# Antibody Fv substitutions against small ribosomal subunit protein uS9

Target, small ribosomal subunit protein uS9: MAENQYYGTGRRKSSAARVFIKPGNGKIVINQRSLEQYFGRETARMVVRQPLELVDMVEKLDLYITVKGGGISGQAGAIRHGITRALMEYDESLRGELRKAGFVTRDARQVERKKVGLRKARRRPQFSKR

Starting Fv, with each chain numbered sequentially: VH: EVKLVESGGGLVKPGGSLKLSCAASGFSVSNYKMSWIRQTPEKRLEWVATISRWLGLTYYPDSVKGRFTISKDNARNTLYLQMSSLRSGDTALYYCTRSREGYNALDVWGQGTTVTVSS VL: DVLMTQTPLSLPVSLGDQASISCRSSQSSQNKNLNNFLEWYLQKPGQSPKLLIYKTSNRFSGVPDRFSGSGSGTDFTLKISRVEAEDLGVYYCFQSLRIPKTFGSGTKLEIK

In silico complex, binder last:
């Protein structure tokens, strides 16, 4: 359990992020740089922190992130999306708060992953993980 | 010198409201996770509220959720606890606290302000 | 909720004795990072609580080396190697990993 990692991917515009989390002390590494080194813009750093602060996990996890494509705002959004998905893998009970805040995006195949209670309206749902 | 000074405590009837203040000096409240801790007459310590450093998000135990609101005023360097629908079980000495940067440990405590809820 | 159970509730000692205070958490499988968020506080008579130990075993600034913390999993211990008069008061353990954050019930250290 102590060495377990949890994984999530995220996308925003043309940006894609891969996020690994494990129990720790609040370390955030993006493309082998610290959060402050990677994003000079405060607003981008705050976007990255949003899901962690929402669920009070900023100082409780270490994050290792790779991100590619797009610009600063797209990359920060992709990272936030990936962090959100990794958090839900870490602790499913966090899903409700993360969803209420709008950090969970639709997967391209979300409806097809659930076979119970299908709704007719979706032939091609939008999903972010897979 | 890092210091926290609480005020605003007093006697209030059940169902009443009260707003506690905590003046900080020697540091900026905007840079730290801040919390309220209370101590009951039986000397038990209870966590009451936390406000996060970066986004100002708030957290409460179920026993006070919906009745208490933590907030801060960065310009006045002051932390607040707005309490409503007070009950006899809310009678306590209320402490303002600061979390150590990078940790949750409460490294600075005020002297507290007493709230008594009695009919 | 994570329940923190302290034993003993009262600990009478003579000056110079070793004292040992236990703190046990109620949820082991979900608390894998608890060591990093387990603290000890001392409240001396008439004073506010003060931080003694953080991260299970790290002494806070100004805390004498006769205080030591240890433990893992669900079981944590605070030891005082040679009790002095200034050590009297109530000791609380605290977990800040899980919401709601919870204190132990306290252990009163007093001279017999």
């Amino acid at each position: 359990m102590a060495e377990n990692q949890y994984y999530g991917t995220g996308r925003r515009k043309s940006s894609a992020a891969r996020v690994f989390i494990k129990p720790g002390n609040g370390k955030i590494v993006i493309n082998q740089r610290s959060l402050e080194q990677y994003f000079g813009r405060e607003t981008a750093r705050m976007v990255v922190r949003q899901p962690l602060e929402l669920v009070d996990m900023v100082e409780k996890l270490d994050l290792y992130i790779t991100v590619k494509g797009g610009g600063i705002s797209g990359q920060a959004g992709a990272i936030r999306h990936g962090i959100t998905r990794a958090l839900m893998e870490y602790d499913e009970s966090l899903r409700g708060e993360l969803r209420k805040a709008g950090f969970v995006t639709r997967d391209a195949r979300q409806v097809e992953r659930k076979k119970v209670g299908l709704r007719k309206a979706r032939r091609r749902p939008q999903f972010s993980k897979r | 010198e890092v210091k926290l000074v609480e005020s605003g405590g007093g006697l209030v009837k059940p169902g009443g409201s009260l707003k506690l203040s905590c003046a900080a000096s020697g540091f900026s409240v905007s840079n730290y996770k801040m919390s309220w801790i209370r101590q009951t007459p039986e000397k038990r310590l209870e966590w009451v509220a936390t406000i996060s450093r970066w986004l100002g998000l708030t957290y409460y135990p179920d026993s006070v959720k919906g009745r208490f609101t933590i907030s801060k005023d960065n310009a006045r360097n002051t932390l607040y606890l707005q309490m409503s629908s007070l009950r006899s079980g809310d009678t306590a000495l209320y402490y303002c606290t600061r979390s150590r940067e990078g940790y949750n440990a409460l490294d600075v405590w005020g002297q507290g302000t007493t709230v008594t809820v009695s009919s | 909720d994570v329940l923190m159970t302290q034993t003993p509730l009262s600990l009478p000692v003579s000056l110079g004795d070793q004292a040992s205070i236990s703190c046990r958490s109620s949820q082991s499988s979900q608390n894998k990072n608890l060591n990093n968020f387990l603290e000890w506080y001392l409240q001396k008579p008439g004073q506010s609580p003060k931080l003694l130990i953080y991260k299970t075993s790290n002494r806070f600034s100004g805390v004498p080396d006769r205080f030591s913390g240890s433990g893992s999993g669900t079981d944590f211990t605070l030891k005082i190697s040679r009790v002095e008069a200034e050590d009297l008061g109530v000791y609380y353990c605290f977990q800040s990993l899980r919401i709601p954050k919870t204190f132990g019930s306290g252990t009163k250290l007093e001279i017999k």

All structures and binding effects are computed, not measured, and may be mistaken.

## Heavy R53T and heavy Y59L

Both substitutions fall in CDR-H2, where heavy R53 grazes target E53, and heavy Y59 hydrogen-bonds to the backbone of target E53 and rests against target D56. The prediction is that the pair greatly weakens binding. No reliable pose emerges, and the starting design remains the incumbent. Leucine lacks tyrosine's hydroxyl, which may matter, but the two effects cannot be separated.

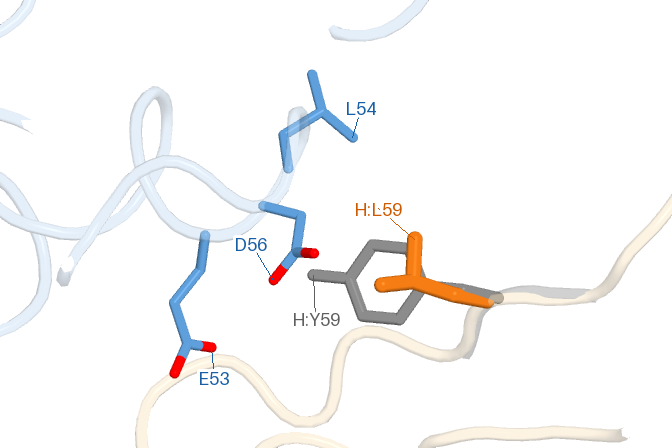
Heavy Y59L is overlaid on the incumbent's pose near target E53, L54 and D56, with the old side chain gray, the new one orange and target residues blue. The close-ups each come from a single predicted structure, whose polar contacts are dashed; only those that persist from model to model count as bonds in the text.

## Heavy K33R

Heavy K33, in CDR-H1, forms salt bridges with target D56 and E59. The modelled result of K33R is a far worse binder. The candidate cannot be placed with confidence and is dropped. Since arginine keeps the charge, this acidic loop probably also requires the size and geometry of lysine's compact amine.

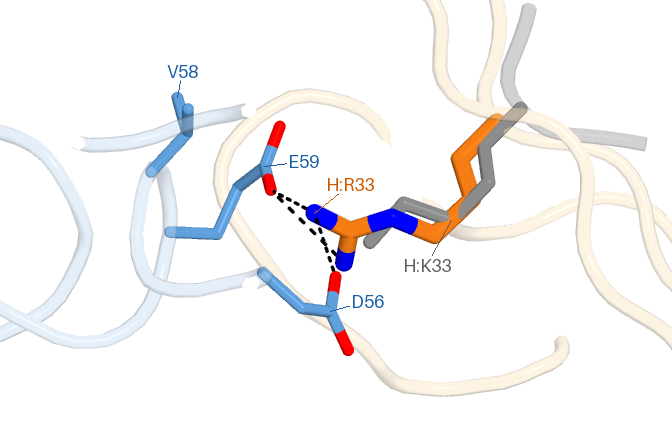
Heavy K33R is shown with target D56, V58 and E59.

## Heavy R53W and light L97M

Heavy R53 makes only glancing contact with target E53, while light L97, in CDR-L3, lies against target K60 and hydrogen-bonds to it through the backbone. Should both substitutions be adopted, the target is expected to be held much more weakly. The pose is uncertain and the incumbent stays. Losing a positive charge near an acidic helix could contribute, as could altered packing at target K60.

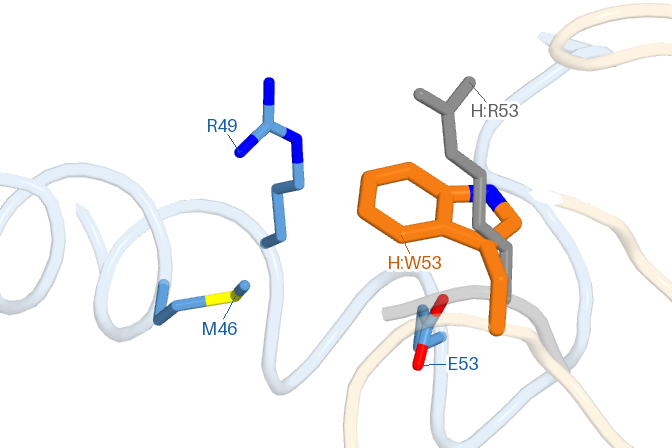
Heavy R53W is overlaid on the incumbent's pose near target M46, R49 and E53.

## Heavy L55R and light K32Y

Heavy L55, in CDR-H2, packs against target Q50 and E53 and makes a backbone hydrogen bond to the latter. Light K32, in CDR-L1, hydrogen-bonds to target Y6. In the model, these substitutions render the binder far less sticky toward the target. No dependable pose is found, and neither is kept. Arginine may suit leucine's packing site poorly, although the light-chain change could also be responsible.

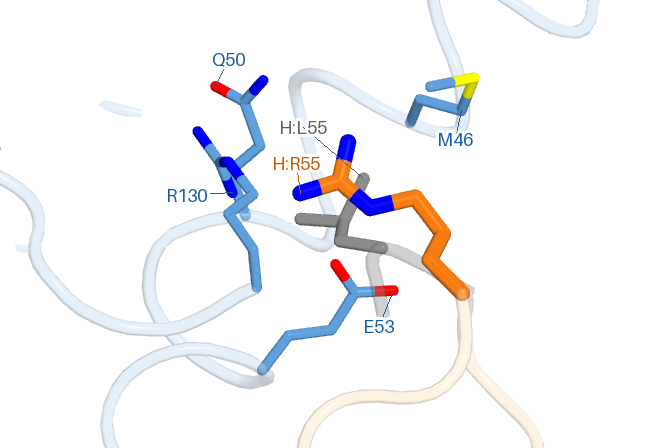
Heavy L55R is shown with target M46, Q50, E53 and R130.

## Light R98D

Light R98, in CDR-L3, forms a salt bridge with target D91. When it becomes aspartate, predicted binding worsens. The candidate has no trustworthy pose and is set aside. The charge reversal presumably turns attraction to target D91 into repulsion.

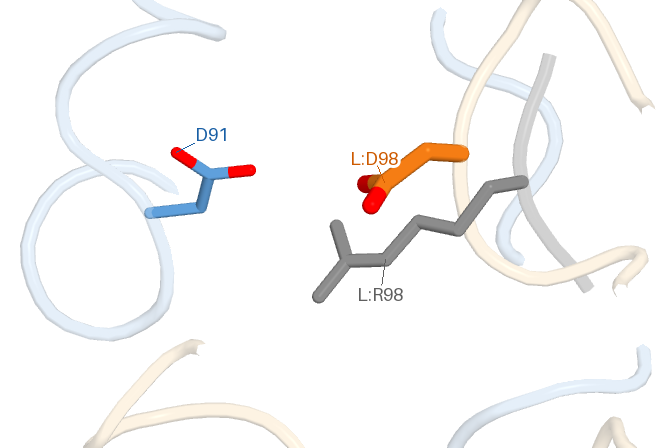
Light R98D is shown with target D91.

## Heavy L55D

Heavy L55, which lies on the target helix at Q50 and E53, is here replaced alone. The expectation is that L55D sharply weakens binding. The complex is not confidently modelled, so leucine stays. Aspartate offers little nonpolar surface and would bring a negative charge close to target E53, suggesting that this site prefers a hydrophobic side chain.

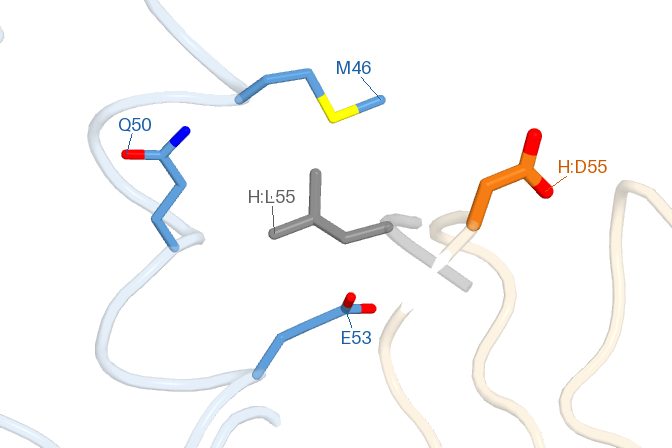
Heavy L55D is overlaid on the incumbent's pose near target M46, Q50 and E53.

## Heavy W54Q and light K32R

Heavy W54, in CDR-H2, packs against target R49 and E53 and bonds to E53 through its backbone, while light K32 hydrogen-bonds to target Y6. Together, the substitutions give a much worse predicted binder. With no credible pose, the candidate is discarded. Glutamine probably cannot replace the broad indole surface, but its effect is not isolated from that of light K32R.

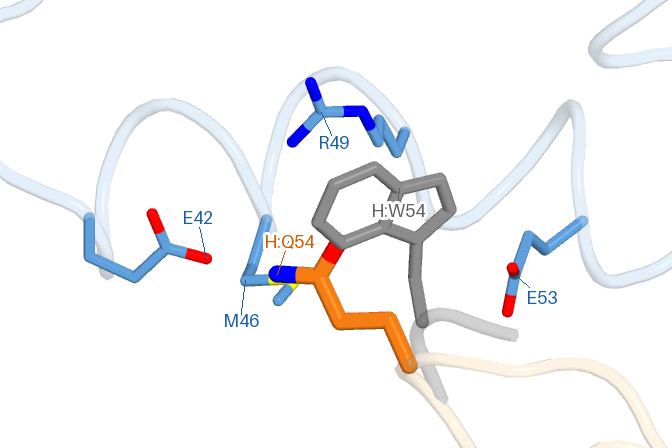
Heavy W54Q is overlaid on the incumbent's pose near target E42, M46, R49 and E53.

## Heavy Y59V

Heavy Y59 reaches the backbone of target E53 and the side of target D56. Should valine take its place, the target is predicted to be held far more weakly. The pose is unresolved and tyrosine is retained. Valine, like the leucine tried earlier, has neither ring nor hydroxyl, so reach and hydrogen bonding seem to matter here.

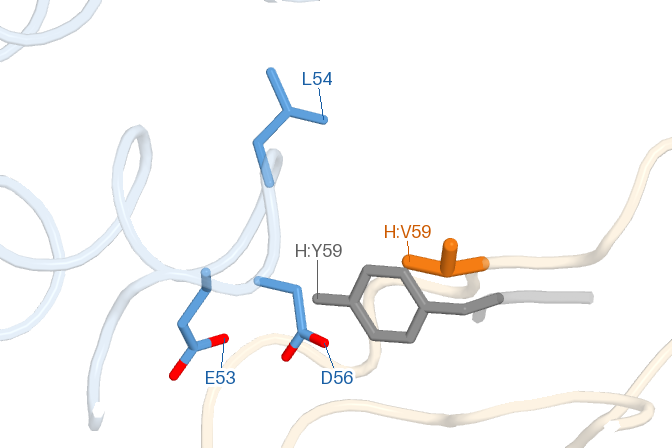
Heavy Y59V is shown with target E53, L54 and D56.

## Heavy G102L

Heavy G102, in CDR-H3, only brushes target N25 and E59. As modelled, G102L makes the binder much less sticky toward the target. It yields no reliable pose and is not kept. Such sparse contacts do not explain the loss, although the loop may need glycine's flexibility or small size.

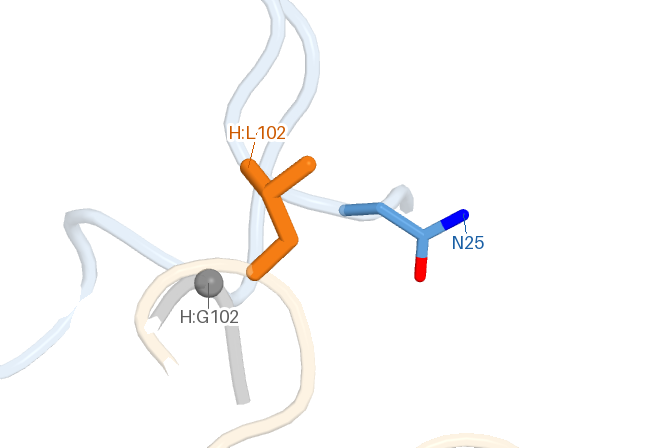
Heavy G102L is shown with target N25.

## Light I99R

Light I99, in CDR-L3, is in marginal contact with target D56. With arginine in its place, computed binding improves, and the candidate becomes the incumbent. Light R99 forms a salt bridge with target E97, and the pose shifts. Heavy R53 gains a backbone hydrogen bond to target E53, and light R98 a hydrogen bond to target S93.

The shift costs the packing of heavy Y59 on target D56 and the hydrogen bonds from light K32 to target Y6 and from light N33 to the backbone of target G24. The net benefit probably comes from a long, positive side chain reaching a carboxylate that isoleucine cannot engage.

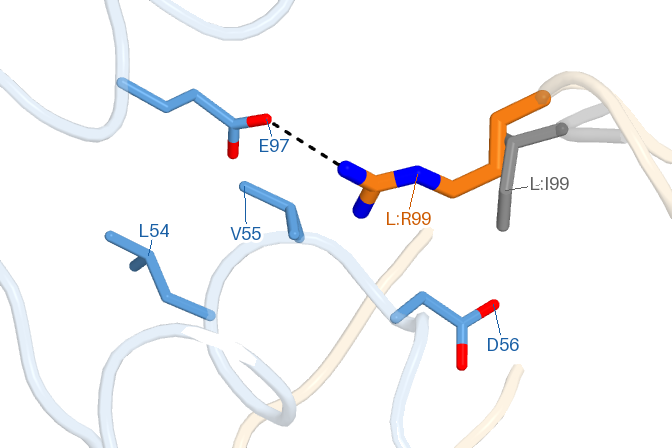
Light I99R is shown with target L54, V55, D56 and E97.

## Heavy L55W

In the new incumbent, heavy L55 packs against target M46, Q50 and E53 and keeps its backbone bond to E53. The prediction is that L55W weakens binding, so leucine stays. Tryptophan preserves these contacts, and heavy S52 gains packing on target E53. However, the hydrogen bonds from heavy R53 to target E53 and from light R98 to target S93 disappear. The larger ring may disturb how the Fv sits, implying that size matters here as well as hydrophobicity.

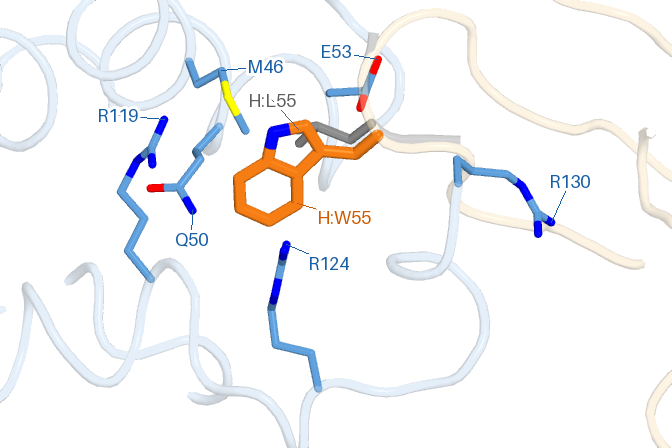
Heavy L55W is shown with target M46, Q50, E53, R119, R124 and R130.

## Heavy N104D

Heavy N104, in CDR-H3, rests against target E59 and K60. The modelled result of N104D is a better binder, which becomes the incumbent. Aspartate still packs against target K60 and now forms a salt bridge with it, but also sits near the like charges of target D56 and E59. The attraction apparently outweighs the repulsion, though the site is electrostatically mixed.

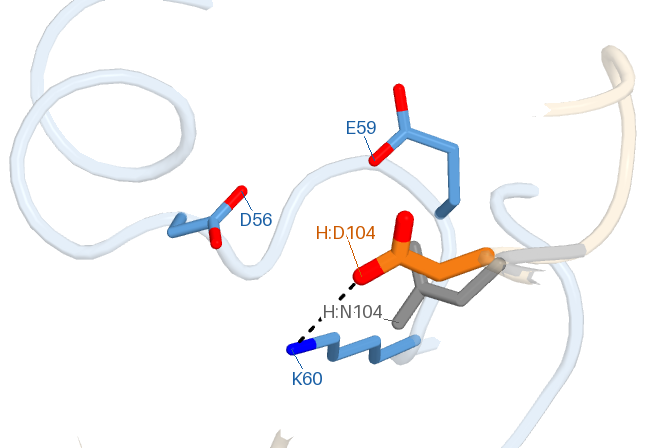
Heavy N104D is shown with target D56, E59 and K60.

## Light K32Q and light R99L

Light K32 now has no stable target contact, whereas light R99 pairs with target E97 and hydrogen-bonds to the backbone of target L54. Should both be replaced, the target is expected to be held more weakly, so the incumbent stands. Light Q32 makes no lasting contact either, and light L99 merely grazes target D56 and K129. Losing arginine's polar interactions is the likelier cause, in keeping with light I99R, though the pair is not separated.

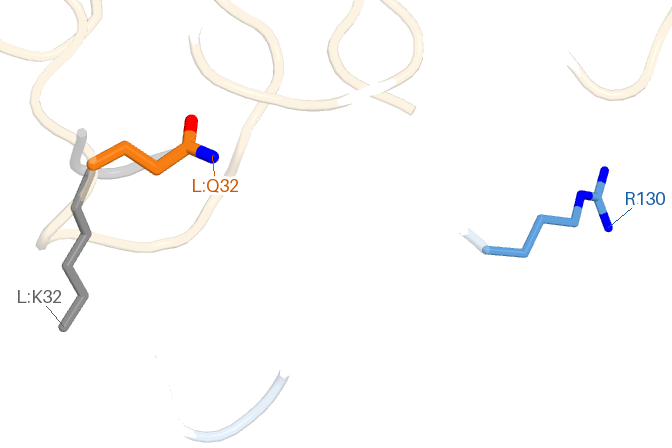
Light K32Q is shown with target R130.

## Light P100T

Light P100, in CDR-L3, does not consistently touch the target. In the model, P100T leaves the binder about as sticky as before, and it is not carried forward. Threonine also stays out of contact. Light R99 gains packing on target D56, while light K101 approaches the like charge of target K60, and these effects may cancel.

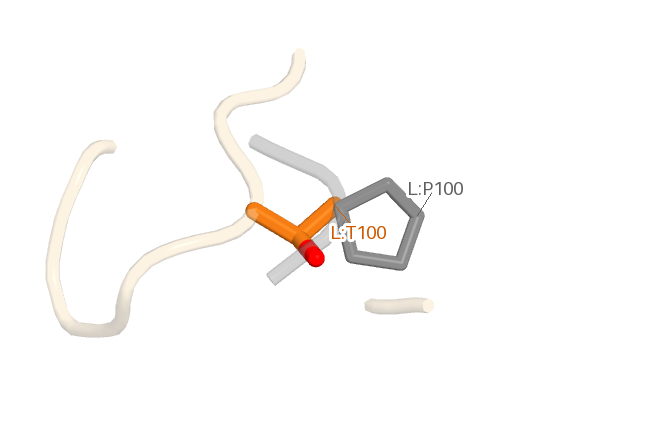
Light P100T is shown, with no target residue near enough to be drawn.

## Light N33G

Light N33, in CDR-L1, has no persistent target contact in the incumbent. When it becomes glycine, predicted binding holds roughly level, and the incumbent is unchanged. Glycine makes no steady contact either, so this side chain seems to contribute little in the present pose.

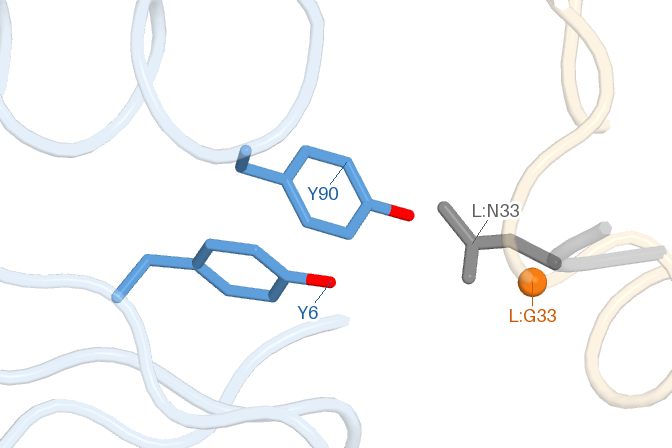
Light N33G is shown with target Y6 and Y90.

## Heavy L57I and heavy D104G

Heavy L57, in CDR-H2, packs against target E53 and L54. Heavy D104 packs and forms a salt bridge with target K60, close to the acidic target D56 and E59. The expectation is that the two substitutions strengthen binding, and both enter the incumbent. Heavy I57 packs against target E53 alone, and heavy G104 only skims target E59.

Contacts are thus lost while the prediction improves. Glycine may relieve repulsion or free the loop enough to repay the lost salt bridge, or isoleucine may seat CDR-H2 better. Neither substitution can be credited alone.

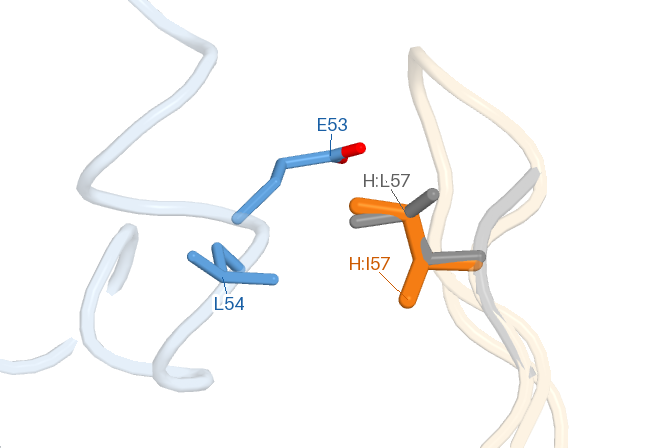
Heavy L57I is shown with target E53 and L54.

## Light N31Q

Light N31, in CDR-L1, has no regular contact with the target. The computed result of N31Q is essentially no change in binding, and asparagine is retained. The longer amide just reaches target Y90, probably too lightly to matter.

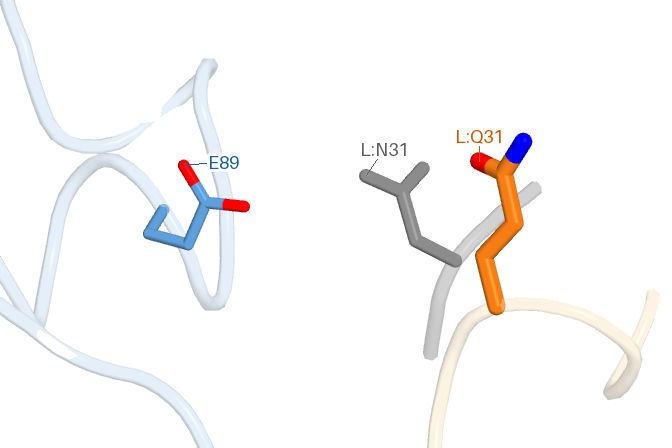
Light N31Q is shown with target E89.

## The resulting design

The best design overall carries light I99R, heavy L57I and heavy N104G, the last reached by way of aspartate. It is predicted to bind far better than the starting Fv, and its interface is modelled with confidence.

Final sequence: VH: EVKLVESGGGLVKPGGSLKLSCAASGFSVSNYKMSWIRQTPEKRLEWVATISRWLGITYYPDSVKGRFTISKDNARNTLYLQMSSLRSGDTALYYCTRSREGYGALDVWGQGTTVTVSS VL: DVLMTQTPLSLPVSLGDQASISCRSSQSSQNKNLNNFLEWYLQKPGQSPKLLIYKTSNRFSGVPDRFSGSGSGTDFTLKISRVEAEDLGVYYCFQSLRRPKTFGSGTKLEIK

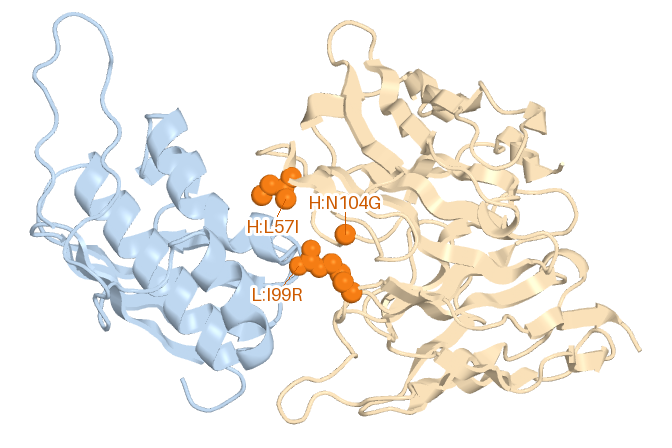
The final complex is shown with the target pale blue, the binder pale orange and the side chains that differ from the start as orange spheres.

## What the predictions favor against uS9

On the target helix spanning M46 to E53, the predictions favor nonpolar packing combined with hydrogen bonds. Heavy S52 and the backbones of heavy R53, W54 and L55 all bond to target E53, while heavy W54, L55 and I57 supply packing. Leucine is preferred at heavy 55 and tyrosine at heavy 59. The case for tryptophan at heavy 54 rests on its contacts and a paired substitution.

The target's other acidic residues favor positive partners: lysine at heavy 33 for D56 and E59, arginine at light 98 for D91, and arginine at light 99 for E97. In the final model, light K101 also pairs with target D56, and light F37 packs against target M57 and K60. Light K32, N36 and K55 add hydrogen bonds, to target Y90, to G24 and K60, and to G24 and N25, respectively.

In CDR-H3, the predictions favor glycine at heavy 102 and, alongside heavy I57, at heavy 104. They disfavor arginine at heavy 33, charge or extra bulk at heavy 55, aliphatic residues at heavy 59 or light 99, leucine at heavy 102 and an acid at light 98. The substitutions tried at light 31, 33 and 100 make little predicted difference.